# Editing a minibinder against anaerobic ribonucleoside-triphosphate reductase-activating protein

The target is anaerobic ribonucleoside-triphosphate reductase-activating protein from Acetoanaerobium, possibly just one domain of it.

Target sequence: MIKICGIEKESIVDGIGLRYVVFAQGCPHKCVGCHNPESHSFDSGNYKMIDEILNDIKRNPLLKGVTFSGGEPFEQANSFIKLSNEIKAFNKERGLNLDIWCFTGYKAEEIVNSKDKAKLELLKSVDILVDGKFDLNLRTIEKPFVGSSNQRIIDINKSNFNNFVLWNDL

Starting binder sequence: RLERIKRALRELAEEAHRAGEPHAAYIFPGARFFLKEYNTDDDAFLEFFLEKLERPLRPYADDEEVERIMARLR

Structure prediction before any mutation:
């Protein structure tokens, strides 16, 4: 199960292509000007079964990928790992290339330095990580998918824990 | 039609940025990038795109503002 504040089944603004977006409930970052303040409380939200999410994804052949967003996906790392593994199994079963984007308020280096096994496993399981807290003083419209210039779009498949490579296909 | 919509989205992003509306600025640059990725002037695709753009606007703009934005994009 994943505790969610919402689902967007066909987003055009949460990563490359048409995306199924899971908005996690609960966020410790408390960013001023956050675009989804309803996701902050850890006491709110609804549980959704991972199988229900997978069925939604399987029904829509127009999807290019799945996005983990909302509050903070890394606060539910074990649940998102399960979802990531099921998406990858579906890709293999059907010969598909659904990719996985994850938005986080953590920096990738913070996740590595945490030594939290579940967080490290989730980090390795995604294709693209958009990291960093929204900072209202650094607002920008220069790059898609980031709201402030301190945020990065990281290509996890080209990265390792000692060297994070920015995604350069923009 | 495609190039006009892309231009309008850039202008909307700039307007939202000047107005200090961080939520709207997320939407317009992402939507413009979506159009650039698919790069097609097909009317059915553009109508689909406009339908999908309207939904993420609703939490951040009132009905009149959403209508103005969508009218500008057609």
């Amino acid at each position: 199960m994943i505790k969610i504040c919402g689902i967007e089944k066909e987003s055009i603004v949460d990563g490359i292509g048409l995306r199924y977006v899971v908005f996690a409930q609960g966020c410790p970052h408390k960013c001023v000007g956050c675009h989804n303040p309803e996701s902050h409380s850890f006491d709110s939200g609804n549980y959704k079964m991972i199988d229900e999410i997978l069925n939604d994804i399987k029904r829509n052949p127009l999807l290019k990928g799945v996005t983990f967003s909302g509050g903070e996906p890394f606060e539910q790392a074990n649940s998102f790992i399960k979802l990531s593994n099921e998406i990858k199994a579906f890709n293999k079963e059907r010969g598909l290339n659904l990719d996985i984007w994850c938005f986080t308020g953590y920096k990738a280096e913070e996740i590595v330095n945490s030594k939290d096994k579940a967080k490290l496993e989730l980090l390795k399981s995604v294709d693209i990580l958009v990291d960093g807290k929204f900072d209202l003083n650094l607002r920008t419209i220069e790059k898609p998918f980031v709201g402030s210039s301190n945020q990065r779009i990281i290509d996890i498949n080209k990265s390792n824990f000692n060297n994070f490579v920015l995604w350069n296909d923009l | 039609r495609l190039e006009r919509i892309k231009r309008a989205l850039r202008e909307l992003a700039e307007e939202a940025h000047r107005a200090g509306e961080p939520h709207a600025a997320y939407i317009f640059p992402g939507a413009r990038f979506f159009l650039k990725e698919y790069n097609t002037d097909d009317d059915a695709f553009l109508e689909f795109f406009l339908e999908k753009l309207e939904r993420p606007l609703r939490p951040y703009a009132d009905d009149e503002e959403v209508e103005r934005i969508m009218a500008r994009l057609r």

No experiment stands behind the structures or binding outcomes here; all are computed predictions.

Round 1. The starting binder is the running best. Its Phe34, in helix 2, rests against target Ile12, Gly17 and Leu18. Does p.Phe34Leu make the binder less effective at binding? Prediction: yes, far less effective. Leucine keeps target Ile12 but trades Gly17 and Leu18 for Ile16 and Phe145. A branched side chain probably cannot fill the space that suits a flat ring.

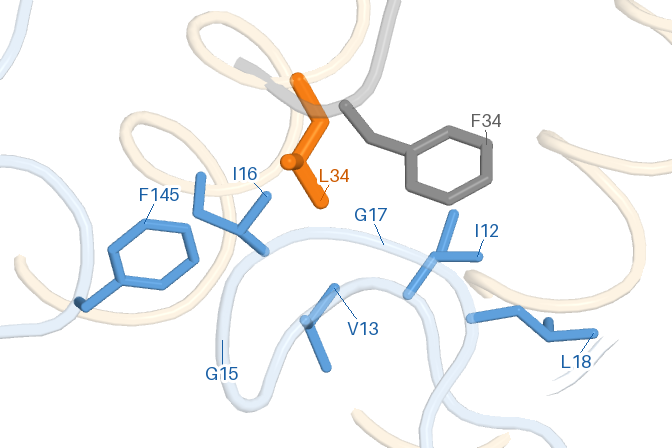
The p.Phe34Leu site, with the old side chain gray, the new one orange and target residues, including Ile12, Gly17 and Leu18, blue. Here and below, any dashes link polar atoms that lie close in one sampled model; the text counts only contacts that most of the models share.

Round 2. Binder Ala31, in helix 2, only grazes target Ile12 and Val13. How does p.Ala31Val stack up against the running best? Prediction: far behind it. The variant yields no reliable model of the complex, so its contacts are unknown. There may be too little room here for valine, whose branching near the backbone also suits helices poorly.

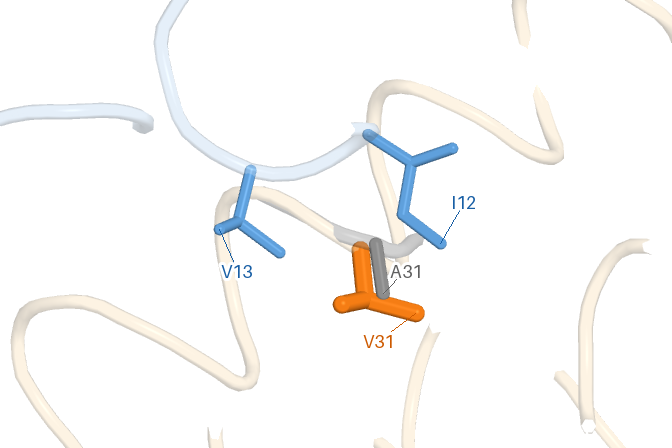
The p.Ala31Val site beside target Ile12 and Val13.

Round 3. Is p.Ala31Ile, which replaces the same small binder residue near target Ile12 and Val13, bad news for binding? Prediction: yes, very bad news. Again the binder cannot be placed with any certainty. Isoleucine shares valine's branching and adds bulk, so both results suggest that this position needs a small, helix-friendly residue.

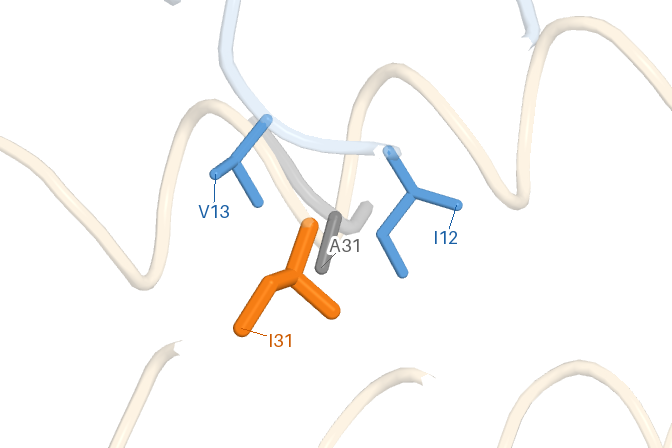
The p.Ala31Ile site beside target Ile12 and Val13.

Round 4. Binder Pro22, in helix 2, meets target Phe134 and Arg139, while binder Phe49, in helix 3, meets target Ile12. Is p.Pro22Arg+p.Phe49Leu expected to increase affinity? Prediction: no, a decrease is expected. Arg22 hydrogen-bonds to the target's Gly33 backbone and also touches Cys34, His35 and Phe134. However, Leu49 hardly reaches target Ile12, and binder His23 loses its packing against target His35. Thinner coverage of Ile12 is a plausible cause, but either edit could be responsible.

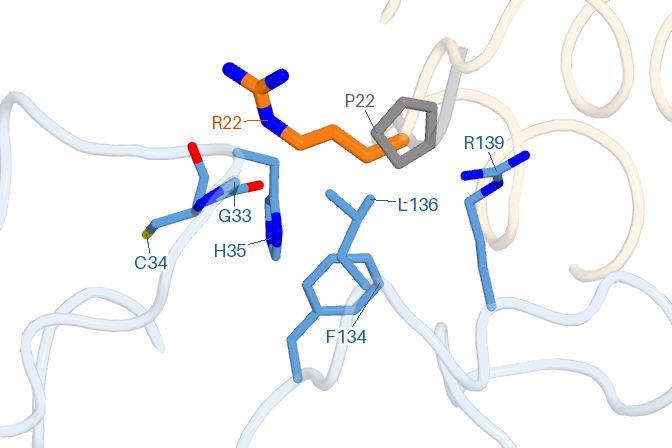
The p.Pro22Arg site with target Gly33, Cys34, His35, Phe134 and Arg139.

Round 5. Binder Phe34 still lies against target Ile12, Gly17 and Leu18. How is binding affected by p.Phe34Met? Prediction: negatively. Methionine gives up those partners and touches target Ile16 and Phe145 instead. As with leucine, the shift suggests that hydrophobicity alone cannot stand in for phenylalanine's shape.

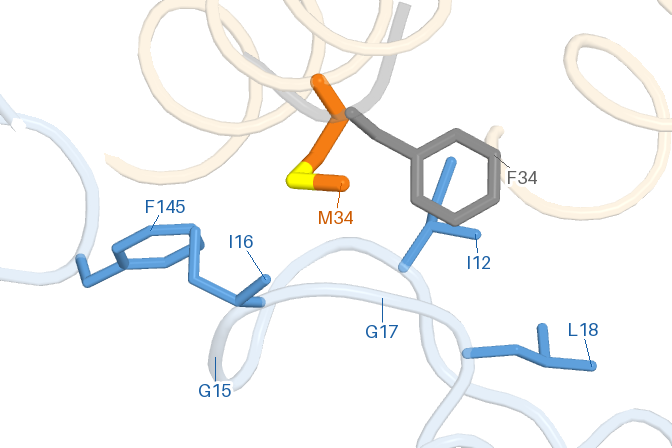
The p.Phe34Met site with target Ile12, Ile16, Gly17, Leu18 and Phe145.

Round 6. Binder Tyr38, in helix 2, brushes target Gly17 and Leu18. Is binding better after p.Tyr38Asn, or not? Prediction: not better, but about unchanged. Asparagine has no lasting contact with the target, and other binder contacts shift, with Pro22 gaining a backbone hydrogen bond to target His35. The tyrosine ring seems to contribute little at this stage. The edit is not kept.

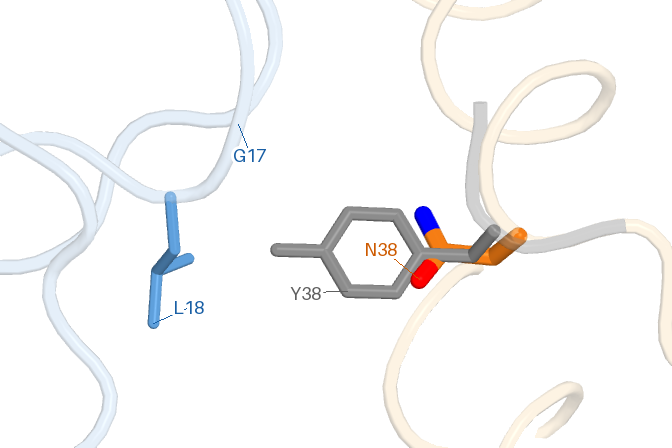
The p.Tyr38Asn site near target Gly17 and Leu18.

Round 7. Binder His17, in helix 1, hydrogen-bonds to target Arg139 through both backbone and side chain, and lies against Arg139 and Ile141. Does p.His17Thr make the binder less effective? Prediction: yes, less effective. Threonine still touches target Arg139 but loses the hydrogen bonds and the Ile141 contact. Its hydroxyl is probably poorly placed to accept a hydrogen bond from the arginine.

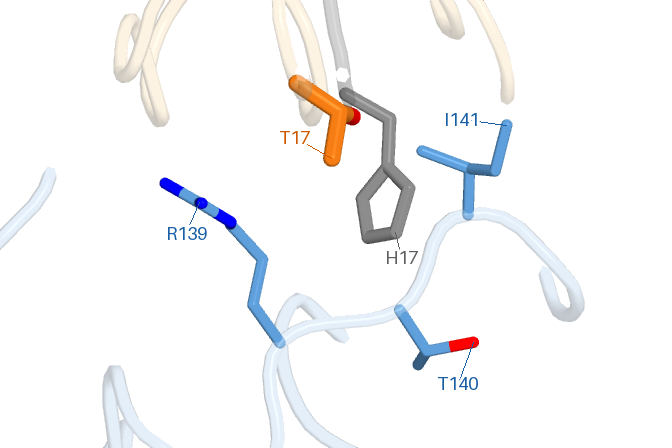
The p.His17Thr site with target Arg139, Thr140 and Ile141.

Round 8. Binder Pro22 sits against target Phe134 and Arg139. How does p.Pro22Lys compare with the running best? Prediction: roughly level. Lysine keeps target Phe134 and trades Arg139 for Gly33 and His35, while binder Tyr26 and Tyr60 lose their packing against His35. Gains and losses may cancel, and the edit is dropped. Tolerance of a long, positive side chain here hints that p.Phe49Leu caused the trouble in round 4, without proving it.

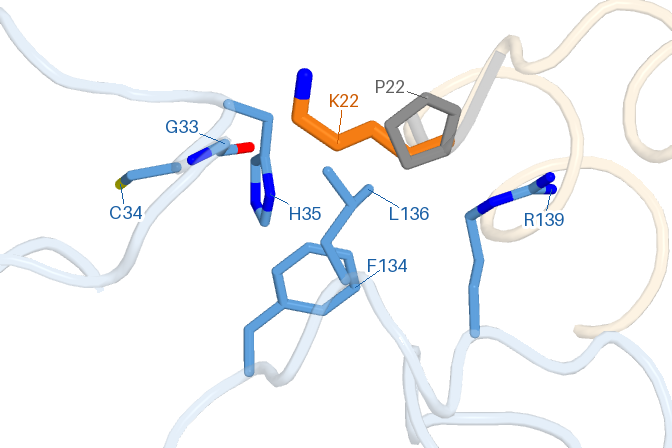
The p.Pro22Lys site with target Gly33, His35, Phe134 and Arg139.

Round 9. Binder His17 engages target Arg139 and Ile141, and binder Phe48, in helix 3, leans on target Leu18. Is p.His17Asp+p.Phe48Trp bad news for binding? Prediction: no, neither good nor bad. Asp17 forms a salt bridge with target Arg139 while keeping the backbone hydrogen bond and the Ile141 contact. Trp48 still reaches target Leu18. Each replacement may simply do its predecessor's job, or one may offset the other. Neither is carried forward from this round.

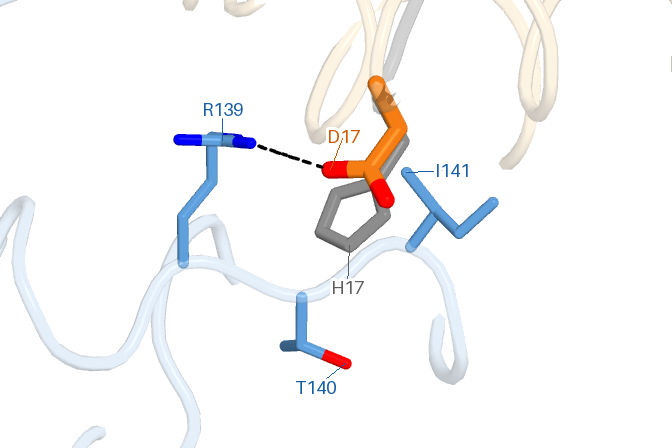
The p.His17Asp site with target Arg139, Thr140 and Ile141.

Round 10. Binder Lys52, in helix 3, forms a salt bridge with target Glu10 and lies along Glu10 and Ile12. Should p.Lys52Arg raise affinity? Prediction: yes, an increase is expected. Arginine has the same partners, so its contacts alone do not explain the gain. Its broad guanidinium group may pair better with the carboxylate, and binder Phe48 now also reaches target Leu62. This variant becomes the running best.

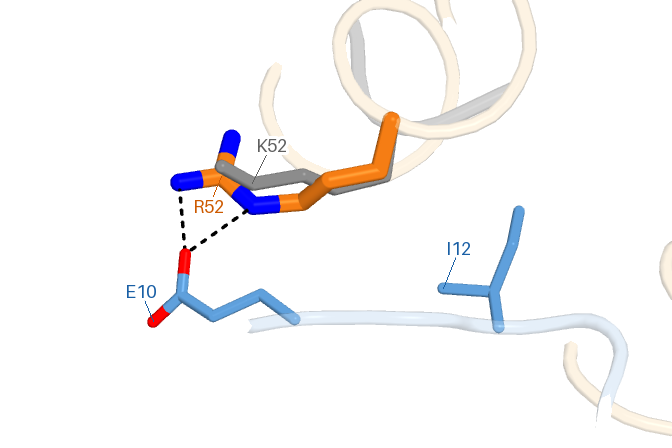
The p.Lys52Arg site with target Glu10 and Ile12.

Round 11. In the running best, binder Phe34 covers target Ile12, Gly17 and Leu18. What does p.Phe34Trp do to binding? Prediction: it weakens it greatly. Tryptophan keeps target Ile12 and Gly17 and hydrogen-bonds to the Gly17 backbone, but loses Leu18. With leucine and methionine also falling short, the likely requirement is a ring of about phenylalanine's size. An added hydrogen bond need not make up for a poorer fit.

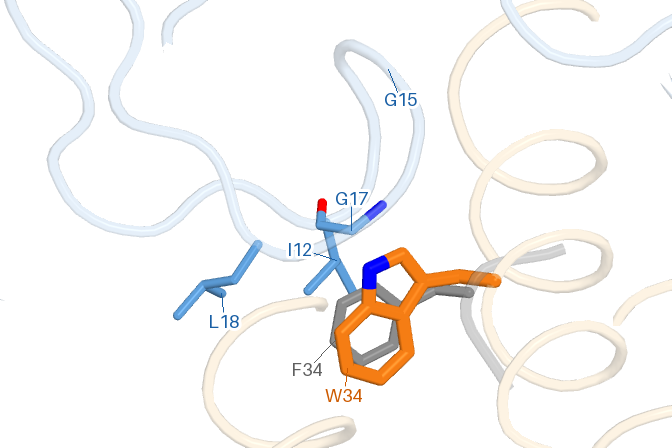
The p.Phe34Trp site with target Ile12, Gly17 and Leu18.

Round 12. Binder Phe48 now touches target Leu18 and Leu62. Is binding better after p.Phe48Leu, or not? Prediction: it is much worse. Leucine holds no stable contact with the target, probably because it is too short to reach this hydrophobic patch. That fits round 9, where the larger tryptophan kept the Leu18 contact.

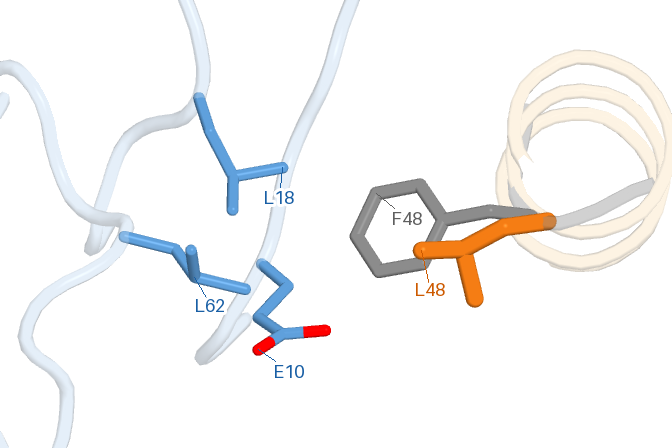
The p.Phe48Leu site with target Glu10, Leu18 and Leu62.

Round 13. Binder Leu53, in helix 3, nestles against target Ile12. Does p.Leu53Asn leave the binder less effective? Prediction: yes, less effective. Asparagine only skims target Ile12, and binder Phe48 loses target Leu62. A polar amide is probably a poor neighbor for isoleucine and may loosen the seating of helix 3.

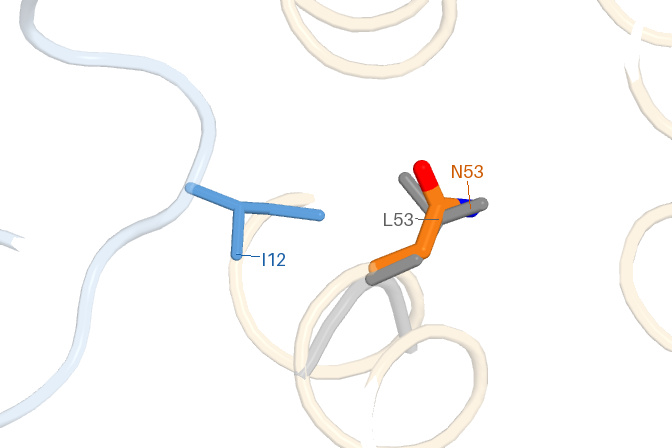
The p.Leu53Asn site beside target Ile12.

Round 14. Binder Arg52 pairs its charge with target Glu10 and also touches Ile12. Where does p.Arg52Tyr stand against the running best? Prediction: behind it. Tyrosine keeps both partners, but a neutral hydrogen bond replaces the salt bridge. Binder Phe34 also loses target Leu18, and binder Phe48 loses target Leu62. Taken with the lysine comparison, this suggests that the site prefers a positive charge, best supplied by arginine.

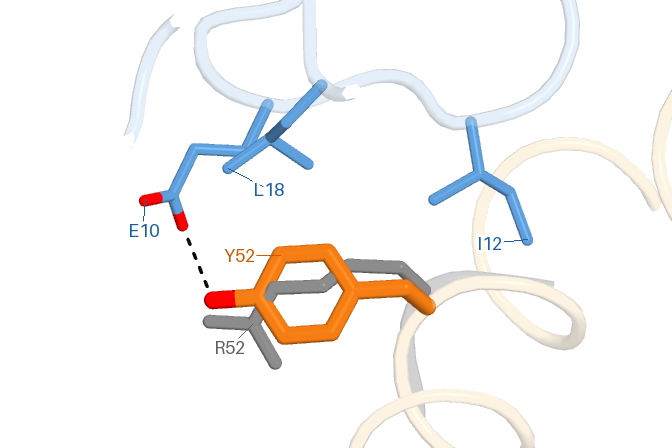
The p.Arg52Tyr site with target Glu10, Ile12 and Leu18.

Round 15. Binder His17 hydrogen-bonds to target Arg139 and touches Ile141. Binder Gly30, in helix 2, makes only glancing contact with target Ile12, Val13, Pro144 and Phe145. Is p.His17Asp+p.Gly30Asn bad news for binding? Prediction: no, it is good news. Asp17 again forms the salt bridge to target Arg139. Asn30 fits against target Val13 and Phe145 and hydrogen-bonds to both backbones, linking two loops that are far apart in sequence. That bridge is a plausible source of the gain, but neither edit is tested alone. Both enter the running best.

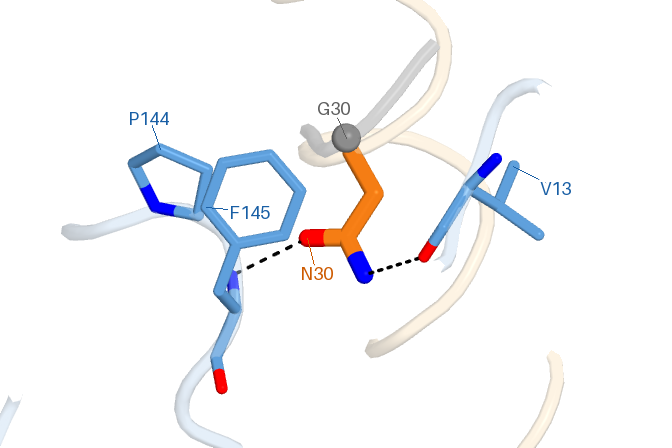
The p.Gly30Asn site with target Val13, Pro144 and Phe145.

Round 16. Binder Pro22 now touches target Phe134 and Leu136, and its backbone hydrogen-bonds to target His35. Is p.Pro22Met expected to increase affinity? Prediction: no, little change is expected. Methionine preserves the hydrogen bond but exchanges those side-chain partners for target Arg139. As with lysine, this position appears able to swap neighbors at little cost. Proline stays.

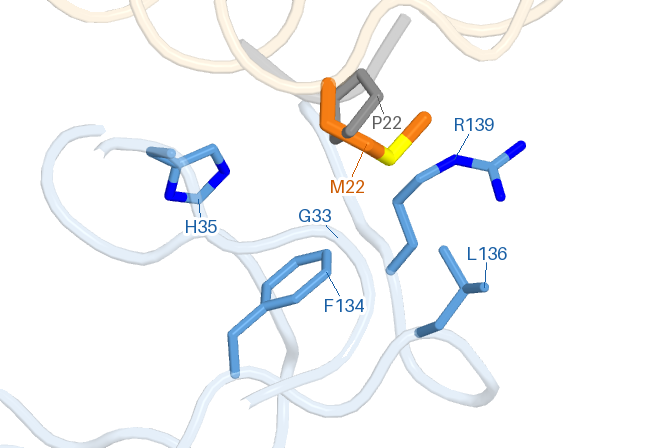
The p.Pro22Met site with target His35, Phe134, Leu136 and Arg139.

Round 17. Binder Ile27, in helix 2, lightly touches target Val13, and binder Tyr60, in a loop, hydrogen-bonds to the target's His35 backbone. How is binding affected by p.Ile27Tyr+p.Tyr60Arg? Prediction: negatively. Tyr27 makes fuller contact with target Val13 and Arg60 keeps the hydrogen bond, while binder Tyr38 loses target Gly17. These contacts do not clearly explain the decline, and neither edit can be singled out.

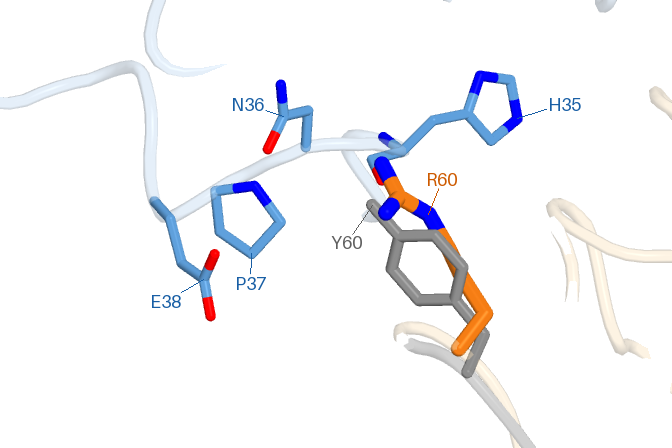
The p.Tyr60Arg site with target His35, Asn36, Pro37 and Glu38.

Round 18. Binder Pro29, within helix 2, rests against target Ile141. Is binding better after p.Pro29Val, or not? Prediction: better, yes. Valine keeps target Ile141 and adds Pro144. Binder His23 gains a hydrogen bond to the target's Gly33 backbone, although binder Asp17 and Pro22 lose their backbone hydrogen bonds. The wider hydrophobic contact probably helps, as may restoring the backbone NH that proline denies a helix. The edit is kept.

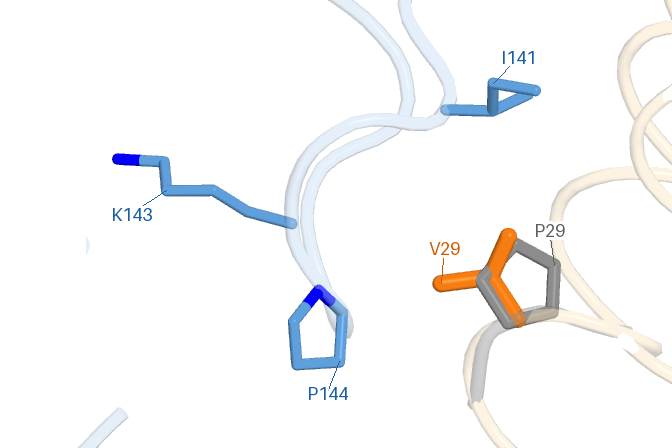
The p.Pro29Val site with target Ile141, Lys143 and Pro144.

The overall best design carries p.His17Asp+p.Pro29Val+p.Gly30Asn+p.Lys52Arg. It is predicted to bind far better than the starting binder, and its interface is modelled with confidence.

Final binder sequence: RLERIKRALRELAEEADRAGEPHAAYIFVNARFFLKEYNTDDDAFLEFFLERLERPLRPYADDEEVERIMARLR

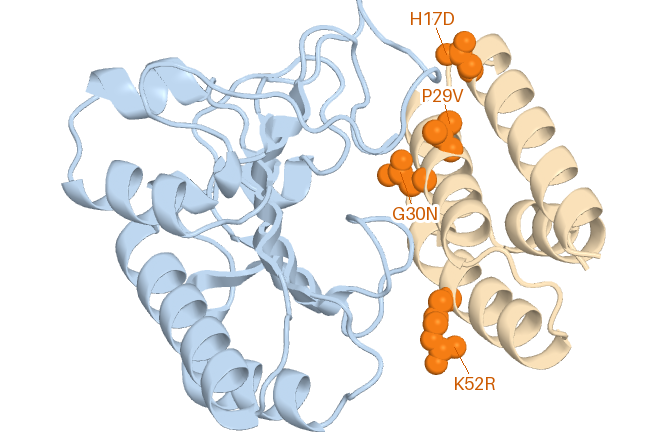
The final complex, with the target pale blue, the binder pale orange and the side chains that differ from the start as orange spheres.

The predictions favor a binder that covers the target's hydrophobic surface with closely fitted side chains. Around target Ile12, that means phenylalanine at binder position 34 and leucine at 53, with Phe49 probably helping. Binder position 48 appears to need a large aromatic residue to reach target Leu18 and Leu62, and valine is preferred to proline at 29, beside target Ile141 and Pro144. Binder His23, Tyr26 and Phe33 also carry the modelled interface, though no edit tests them.

Among polar contacts, the predictions favor arginine at binder position 52, opposite target Glu10. They also favor, as a pair, aspartate at 17 facing target Arg139 and asparagine at 30 bridging the backbones of target Val13 and Phe145. Binder positions 22 and 38 look more forgiving. The changes to avoid are branched bulk at 31, leucine, methionine or tryptophan at 34, a shorter side chain at 48, a polar amide at 53, loss of the charge at 52, and loss of the polar link from 17 to target Arg139.